Side-chain replacements in an antibody Fv modelled against a MORN motif-containing protein

The target is a MORN motif-containing protein from an Acidobacteriota bacterium, possibly a single domain of it.

Target sequence: MAVLTEEMIINNQYTGDGEYTWVTGKKYEGPWVNGLQDGEGKETEPEGHVYEGGFVEGERIGSYKKTFVNGVICEAVINEVGAAPINCVYSNIPENLQHLFNADGTLK

Starting VH and VL sequences, each numbered sequentially: VH: EVQLQQSGAELARPGASVKLSCKASGYNLTILRYQWVKQRPGQGLEWIGAILPSKGRPRYIQNFKGKATLTADKSSSTAYMQLSSLASEDSAVYYCARWGRPPPEDDKDYWGQGTSVTVSS VL: DIVMTQSPASLSMAIGEKVTIRCITSTDVDDGVNWYQQKPGEPPKLLISEGSFYGPGVPSRFSSSGYGTDFVFTIENMLSEDVADYYCLQQHYRPRTFGGGTKLEIK

Folding the sequences together gives this model.
């Protein structure tokens, strides 16, 4: 996978697979179209949380999977480009946090 | 350096429409959206909506659906906001801005100086 | 739409005191909160962006923290030039939404 530069993204409006790390430490790995995240991608936040799912024109869409640094996983869906996720179901919950969740993985 | 030049002050009658413009000068970043923000006198900031210059896909906060219409012209590097059916509560300063998280992710915001709209009876 | 509940609405502080402003979001926005300062007659100025990254020329006495739904902005050792209105903004999801603002004054 290509390691992209800001020139490739901004000046040349890169289309293809690639990875880029922002100055904040946020990282995206996956497809780009015209310099924007577009397709199924992986986004690692500076804190270490990982999002996996769809992107259109740099905005999240469709299936949503977020893995927190403590290992907890949230699976949800985004029904409109850029909207907040809905129907969050959590899994891989450590014992000390299980009292916060229903048996089906939803928050109490 | 990117600068945003907004159109001049507007004085309008109730029920009229106005069209505000926001011209980007300097480097034209097609991956940054134009944002529009309203501020009534003595009041806080209220996001209206945004539009991507290359695709023309606007998004509005609920209160401005039907009130504001956003367009953009990539060739002139200009964004527009039309406000319709003007009423006294539409009297405000309207800012255009460009912000987001593009490479190099330097967290720069670019703000226009604002356009005052006054609706008088 | 994501509601940003910003508190307090106003705050009077003496020079040298610590200022604390909070924003609570109606849903998880990751680290996607920006903090703005606005002085009269001026457009807003970005102070701190998501991930607690400083804007250009912003002094270290400003700081922020938070993730998810609970965000805090702090000014250590308030100075007279810090008198302004302050706003949080979530920009992670559309539509973007501002907090109601905090008016900061000298006691």

All structures and effects on binding described here are computational predictions, not measurements.

Round 1 combines VH I31->N in CDR-H1 with VL D31->R in CDR-L1. VH I31 rests against target G35 and L36, while VL D31 lies beside target E47, which is also negative. The pair is expected to make no real difference and is not kept. VH N31 retains L36 and hydrogen-bonds to the target N34 backbone, and VL R31 forms a salt bridge with E47. Lost packing around target E57 and E59 may offset these gains.

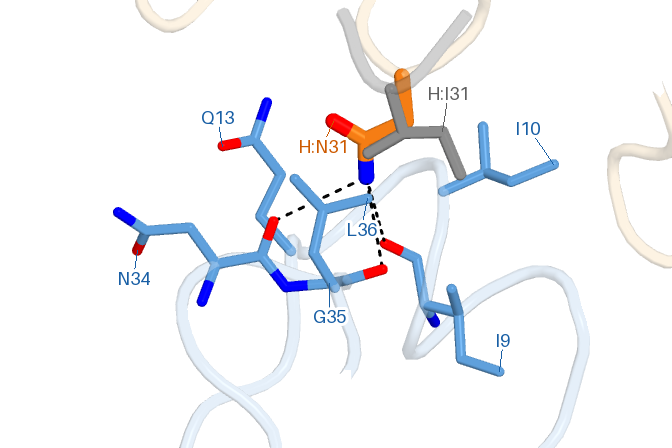
VH I31->N near target N34, G35 and L36, with the old side chain gray, the new one orange and target residues blue. The close-ups each come from a single predicted structure, whose polar contacts are dashed; the text follows the consensus of the predictions, so the two can differ.

Round 2 pairs VL D31->R, again at the aspartate facing target E47, with VL R94->S in CDR-L3. VL R94 makes a salt bridge to target E59 and a backbone hydrogen bond to target G82. These replacements are expected to help, and both enter the best design so far. VL R31 pairs with E47 and touches target E45, VL S94 keeps the G82 bond, and VH R59 takes up a salt bridge to E59. Repulsion probably turns into attraction while E59 stays paired, though neither replacement is tested alone.

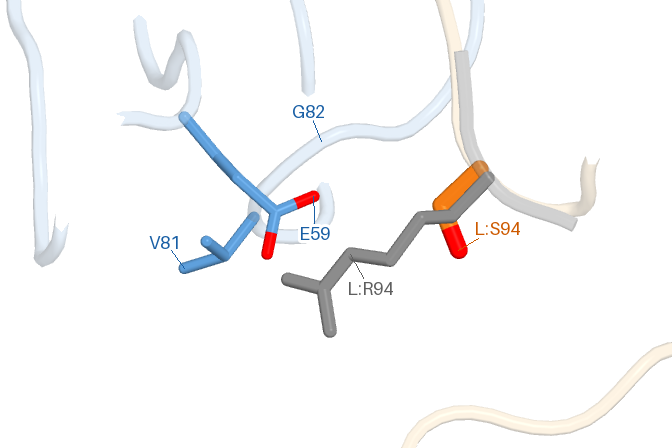
VL R94->S beside target E59, V81 and G82.

Round 3 changes CDR-H3 with VH P103->I and VH P104->R. The backbone of P103 hydrogen-bonds to target W22, and P104 touches E6 and I10 on a target helix. Together they are expected to help greatly, and both are carried forward. VH I103 nestles against target E6, I10 and Y20, with a backbone hydrogen bond to Y20. VH R104 forms a salt bridge with E6, and VH R101 gains one with target E43. Removing the rigid prolines may let the loop fit its nonpolar and charged partners better.

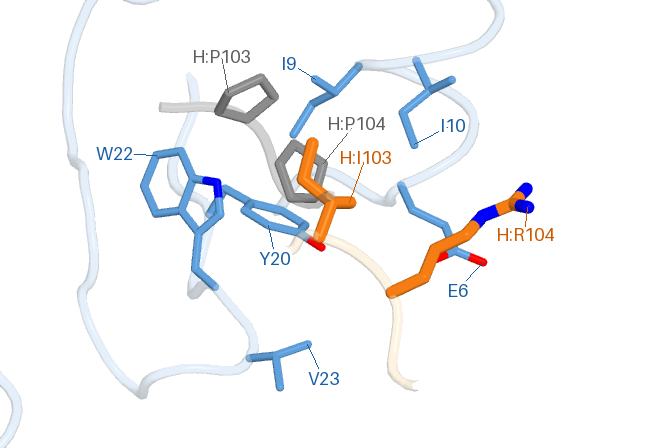
VH P103->I and P104->R near target E6, I10, Y20 and W22, with the old binder laid onto the new pose.

Round 4 tests VH R104->Y with the framework replacement VL S49->T. VH R104 is paired with target E6, whereas VL S49 only grazes target T24. The combination is expected to hurt and is dropped. VH Y104 still touches E6 but cannot form a salt bridge, VH I103 loses its hold on target Y20, and VL T49 makes no lasting contact. A loosened CDR-H3 tip is the likeliest explanation.

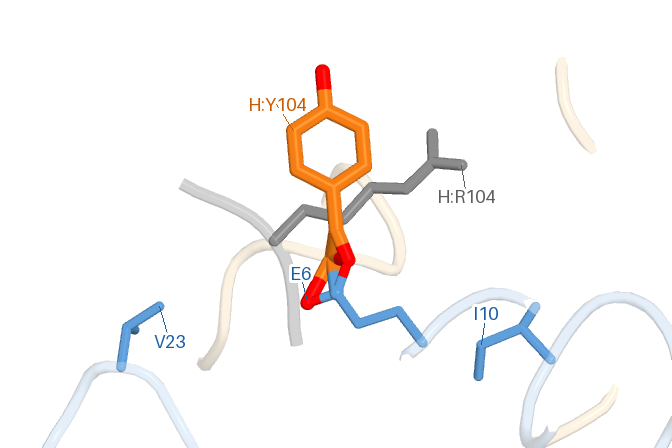
VH R104->Y beside target E6, I10 and V23.

In round 5, VH R101->V accompanies VL S94->W. VH R101, in CDR-H3, lies against target W22 and K26 and pairs with target E43, and VL S94 holds target G82. Little change in binding is expected, so the best design so far stands. VH V101 gives up the arginine's contacts, along with its repulsion from K26. VL W94 keeps G82 and adds a hydrogen bond to target E59, so gains and losses may cancel.

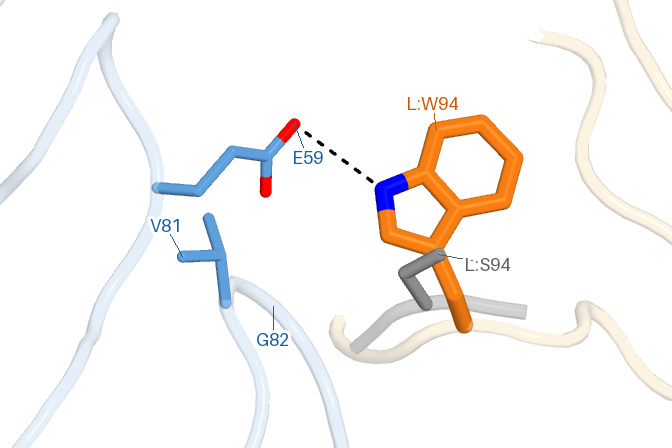
VL S94->W beside target E59, V81 and G82.

Round 6 makes VH I31->N and VH R101->Q, replacing the side chains that meet target G35 and L36 and target W22, K26 and E43, respectively. This pair is expected to hurt and is set aside. VH N31 retains only L36, and VH Q101 only W22. Both positions tolerate change in earlier rounds, so the cost may come from shedding packing and the E43 salt bridge with nothing gained in return.

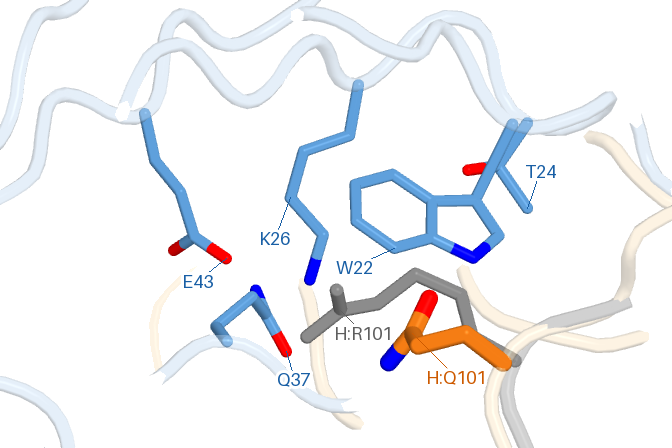
VH R101->Q among target W22, K26 and E43.

Round 7 is the single replacement VH L52->G, at a CDR-H2 leucine that leans on target L36 and E57. It is expected to hurt, and the leucine stays. Glycine has no side chain to reach either residue, and VH I31 also loses target G35 and L36. The leucine and isoleucine therefore appear to form a mutually supporting nonpolar patch over L36.

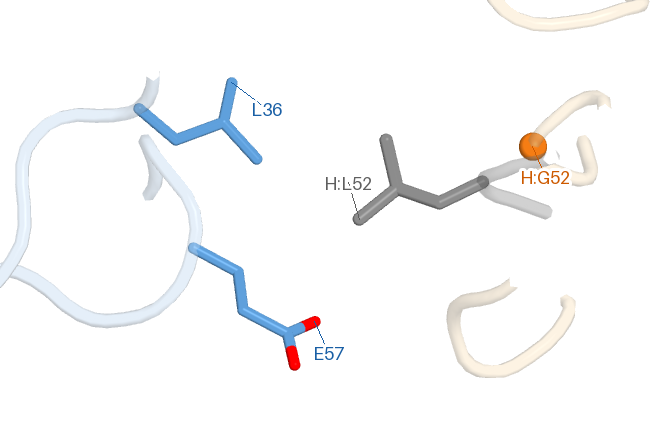
VH L52->G beside target L36 and E57.

Round 8 combines VH R101->N with VL Y93->K in CDR-L3. VH R101 meets target W22, K26 and E43, and the ring of VL Y93 lies along target loop residues A83, A84 and P85. The pair is expected to hurt badly and is discarded. No reliable binding arrangement emerges, so new contacts cannot be read. A charged lysine is plausibly a poor match for that nonpolar loop, but its effect cannot be separated from the asparagine's.

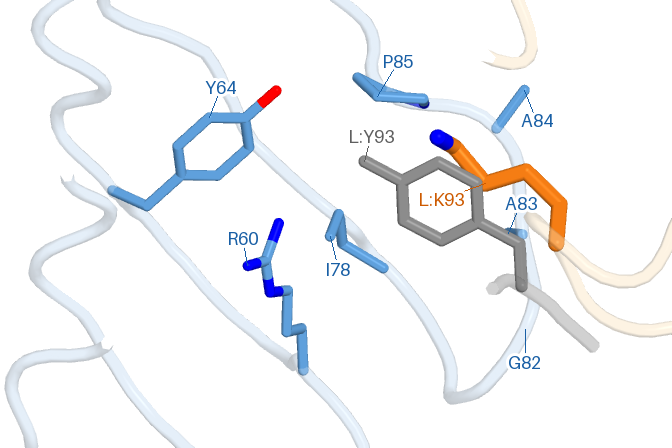
VL Y93->K near target R60, A83, A84 and P85.

Round 9 tries VL D28->M in CDR-L1 with VL S94->R, a return to the starting residue. VL D28 forms a salt bridge with target K66, and VL S94 bonds to the target G82 backbone. Here the replacements are expected to hurt severely, and neither is kept. The antibody settles in a different position, with VL M28 against target L107, while VL R94 keeps G82 and regains target E59. Losing the K66 pairing may unseat CDR-L1, although the arginine could also contribute.

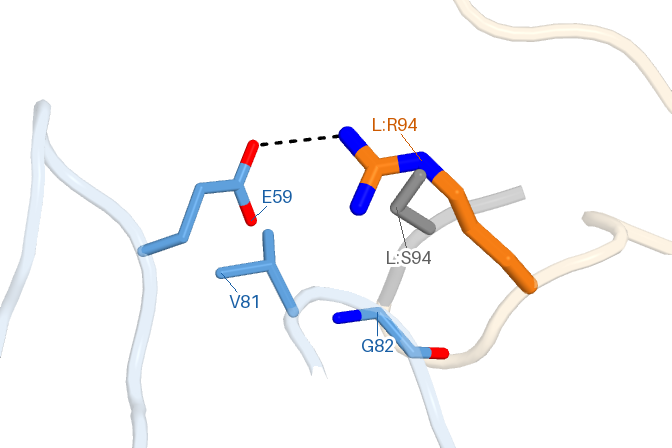
VL S94->R beside target E59, V81 and G82.

Round 10 introduces VH I31->H and VL R31->K. VH I31 covers target G35 and L36, and VL R31 runs along target E45, P46 and E47, pairing with E47. The change is expected to hurt and is not adopted. VL K31 preserves the salt bridge but loses P46. VH H31 touches target I10 instead of its former partners, and VH L52 loses L36 as well. Disruption of the L36 patch seems a likelier cause than the conservative lysine.

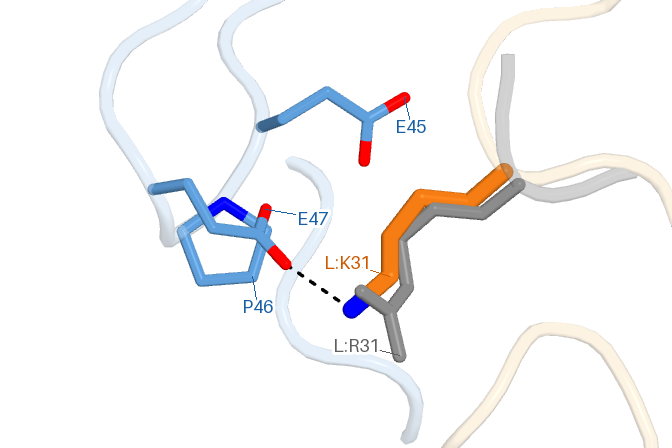
VL R31->K beside target E45, P46 and E47.

Round 11 returns to CDR-H3 with VH P102->D and VH R104->K. P102 rests on target V23 and T24, and R104 pairs with target E6. These are expected to hurt substantially, leaving the best design so far unchanged. VH D102 keeps its neighbours and makes a backbone hydrogen bond with V23, but VH K104 touches E6 without a salt bridge. VH R101 also loses target W22, K26 and E43. An acid beside valine and a shorter basic side chain may together disturb the loop.

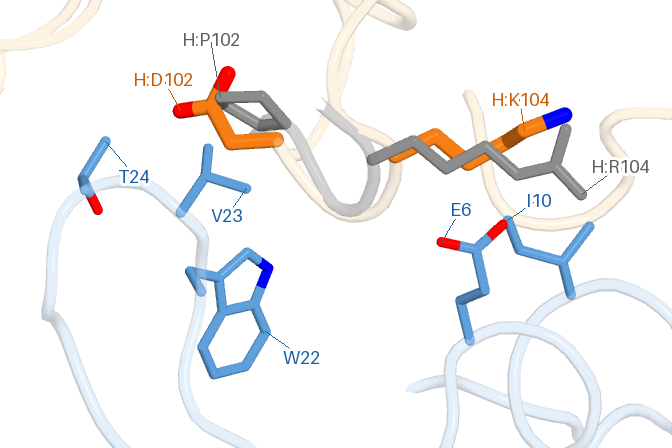
VH P102->D and R104->K near target E6, W22, V23 and T24.

Round 12 pairs VH P102->S with VL F53->W in CDR-L2. Both original residues touch target V23, and the proline also meets target T24. The replacements are expected to hurt and are left behind. VH S102 makes a backbone hydrogen bond with V23 but loses the proline's packing, and VH R101 slips off target W22. VL W53 finds no partner beyond V23, so its larger ring probably offers no compensation.

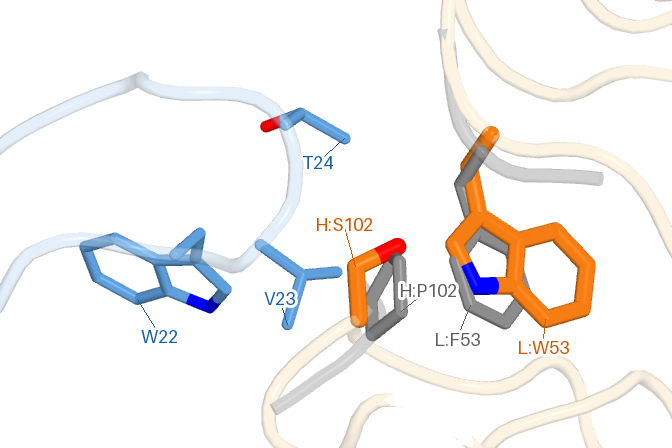
VH P102->S and VL F53->W around target W22, V23 and T24.

Round 13 tests VL D30->P alone. This CDR-L1 aspartate forms salt bridges with target R60 and K66, although it also lies near the negative target E45. The replacement is expected to hurt greatly and is rejected. The complex can no longer be modelled with confidence. Proline both removes the charge and constrains the backbone, and either effect could undo an important anchor.

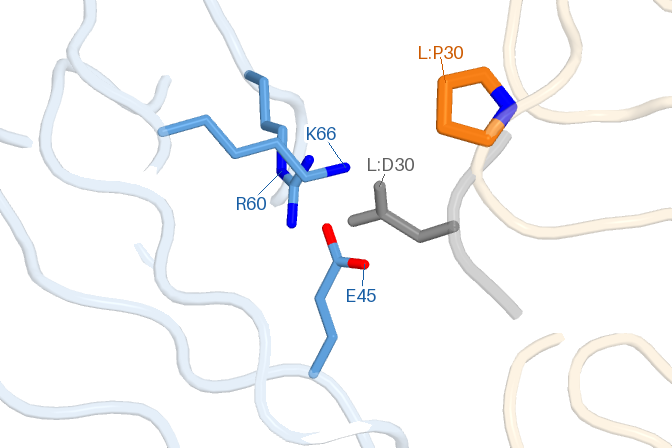
VL D30->P near target E45, R60 and K66.

Round 14 makes VL H92->L, at a CDR-L3 histidine that hydrogen-bonds to target R60. This is expected to help, and it joins the best design so far. VL L92 lies against R60, and the neighbouring VL Y93 now hydrogen-bonds to that arginine. Arginine has a long nonpolar stem, so the leucine probably adds useful packing while the tyrosine takes over the polar role.

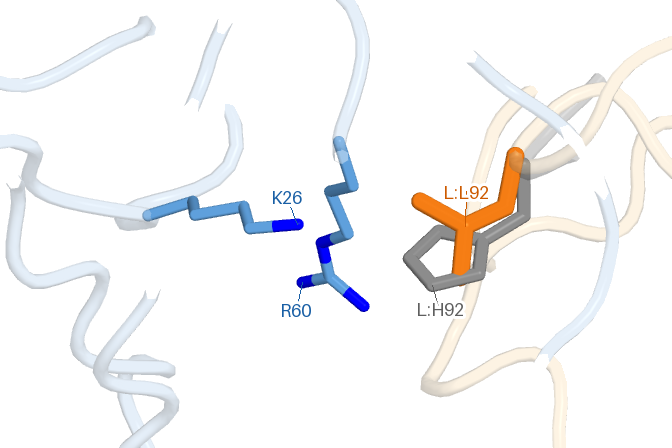
VL H92->L near target K26 and R60.

Round 15 tests VH S54->L, at a CDR-H2 serine with no consistent target partner. Binding is expected to stay much the same, and the serine is retained. VH L54 reaches target N34, but a nonpolar contact with a polar loop residue at the edge of the site probably adds little.

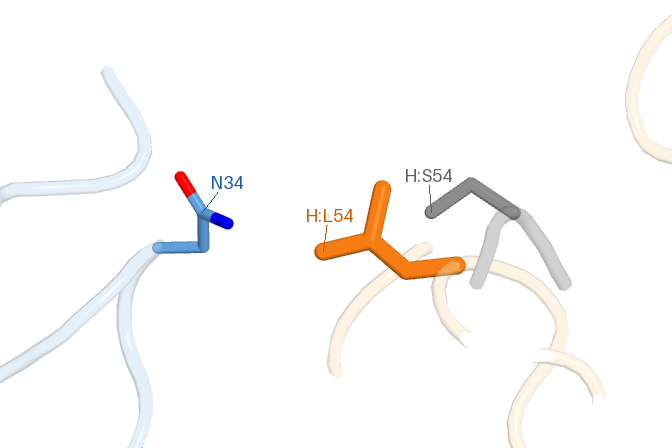
VH S54->L beside target N34.

Round 16 combines VH S54->L, at the same unengaged serine, with VH P102->L. The proline now has a backbone hydrogen bond with target V23 and rests on V23 and T24. No appreciable effect is expected, and neither replacement is kept. VH L54 again touches target N34, and VH L102 keeps only the backbone bond. VH R57 gains a salt bridge to target E57, which may balance the lost packing.

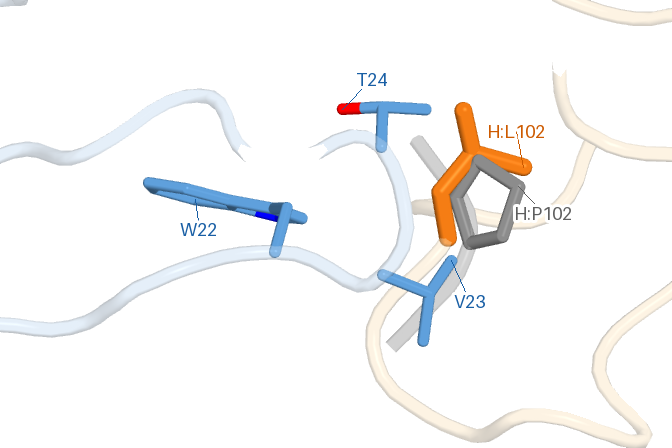
VH P102->L near target W22, V23 and T24.

The best design overall comes from round 14 and carries VH P103->I and P104->R with VL D31->R, H92->L and R94->S. It has a confidently modelled interface and is predicted to bind far better than the start.

Final VH and VL sequences: VH: EVQLQQSGAELARPGASVKLSCKASGYNLTILRYQWVKQRPGQGLEWIGAILPSKGRPRYIQNFKGKATLTADKSSSTAYMQLSSLASEDSAVYYCARWGRPIREDDKDYWGQGTSVTVSS VL: DIVMTQSPASLSMAIGEKVTIRCITSTDVDRGVNWYQQKPGEPPKLLISEGSFYGPGVPSRFSSSGYGTDFVFTIENMLSEDVADYYCLQQLYSPRTFGGGTKLEIK

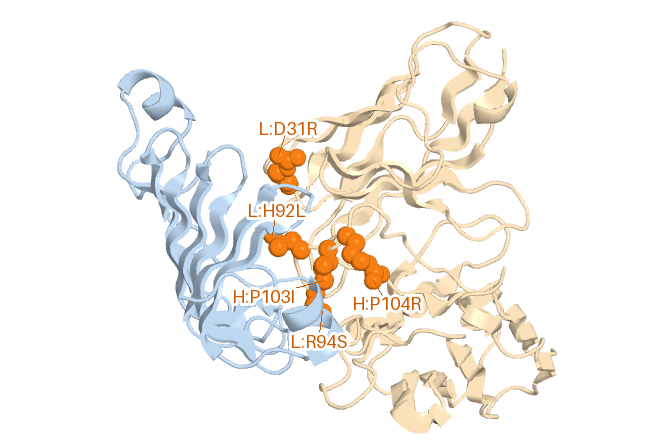
The final complex, with the target pale blue, the binder pale orange and side chains that differ from the start as orange spheres.

Against this target, the predictions favor matched charges in CDR-L1: acids at VL 28 and 30 facing target K66 and R60, and arginine at VL 31 facing target E47. In CDR-L3 they favor leucine at VL 92 against target R60 and tyrosine at VL 93 along target A83 to P85. VL 94 holds target G82 through its backbone, so serine suffices, with VH R33 and R59 pairing with target E59.

On VH, the predictions favor aliphatic side chains at 31 and 52 over target L36, and a CDR-H3 with proline at 102 on target V23, isoleucine at 103 against target I10 and Y20, and arginine at 104 beside target E6. The salt bridge at 104 is absent from the final model, so that preference may involve more than charge. Arginine at VH 101 suits target W22 and E43, though one design does as well without it.

The clearest changes to avoid are proline at VL 30 and glycine at VH 52, each predicted to hurt on its own. Removing the acid at VL 28, placing lysine at VL 93, putting small polar residues at VH 102 and replacing VH R104 also look unfavorable, but that evidence comes only from paired replacements.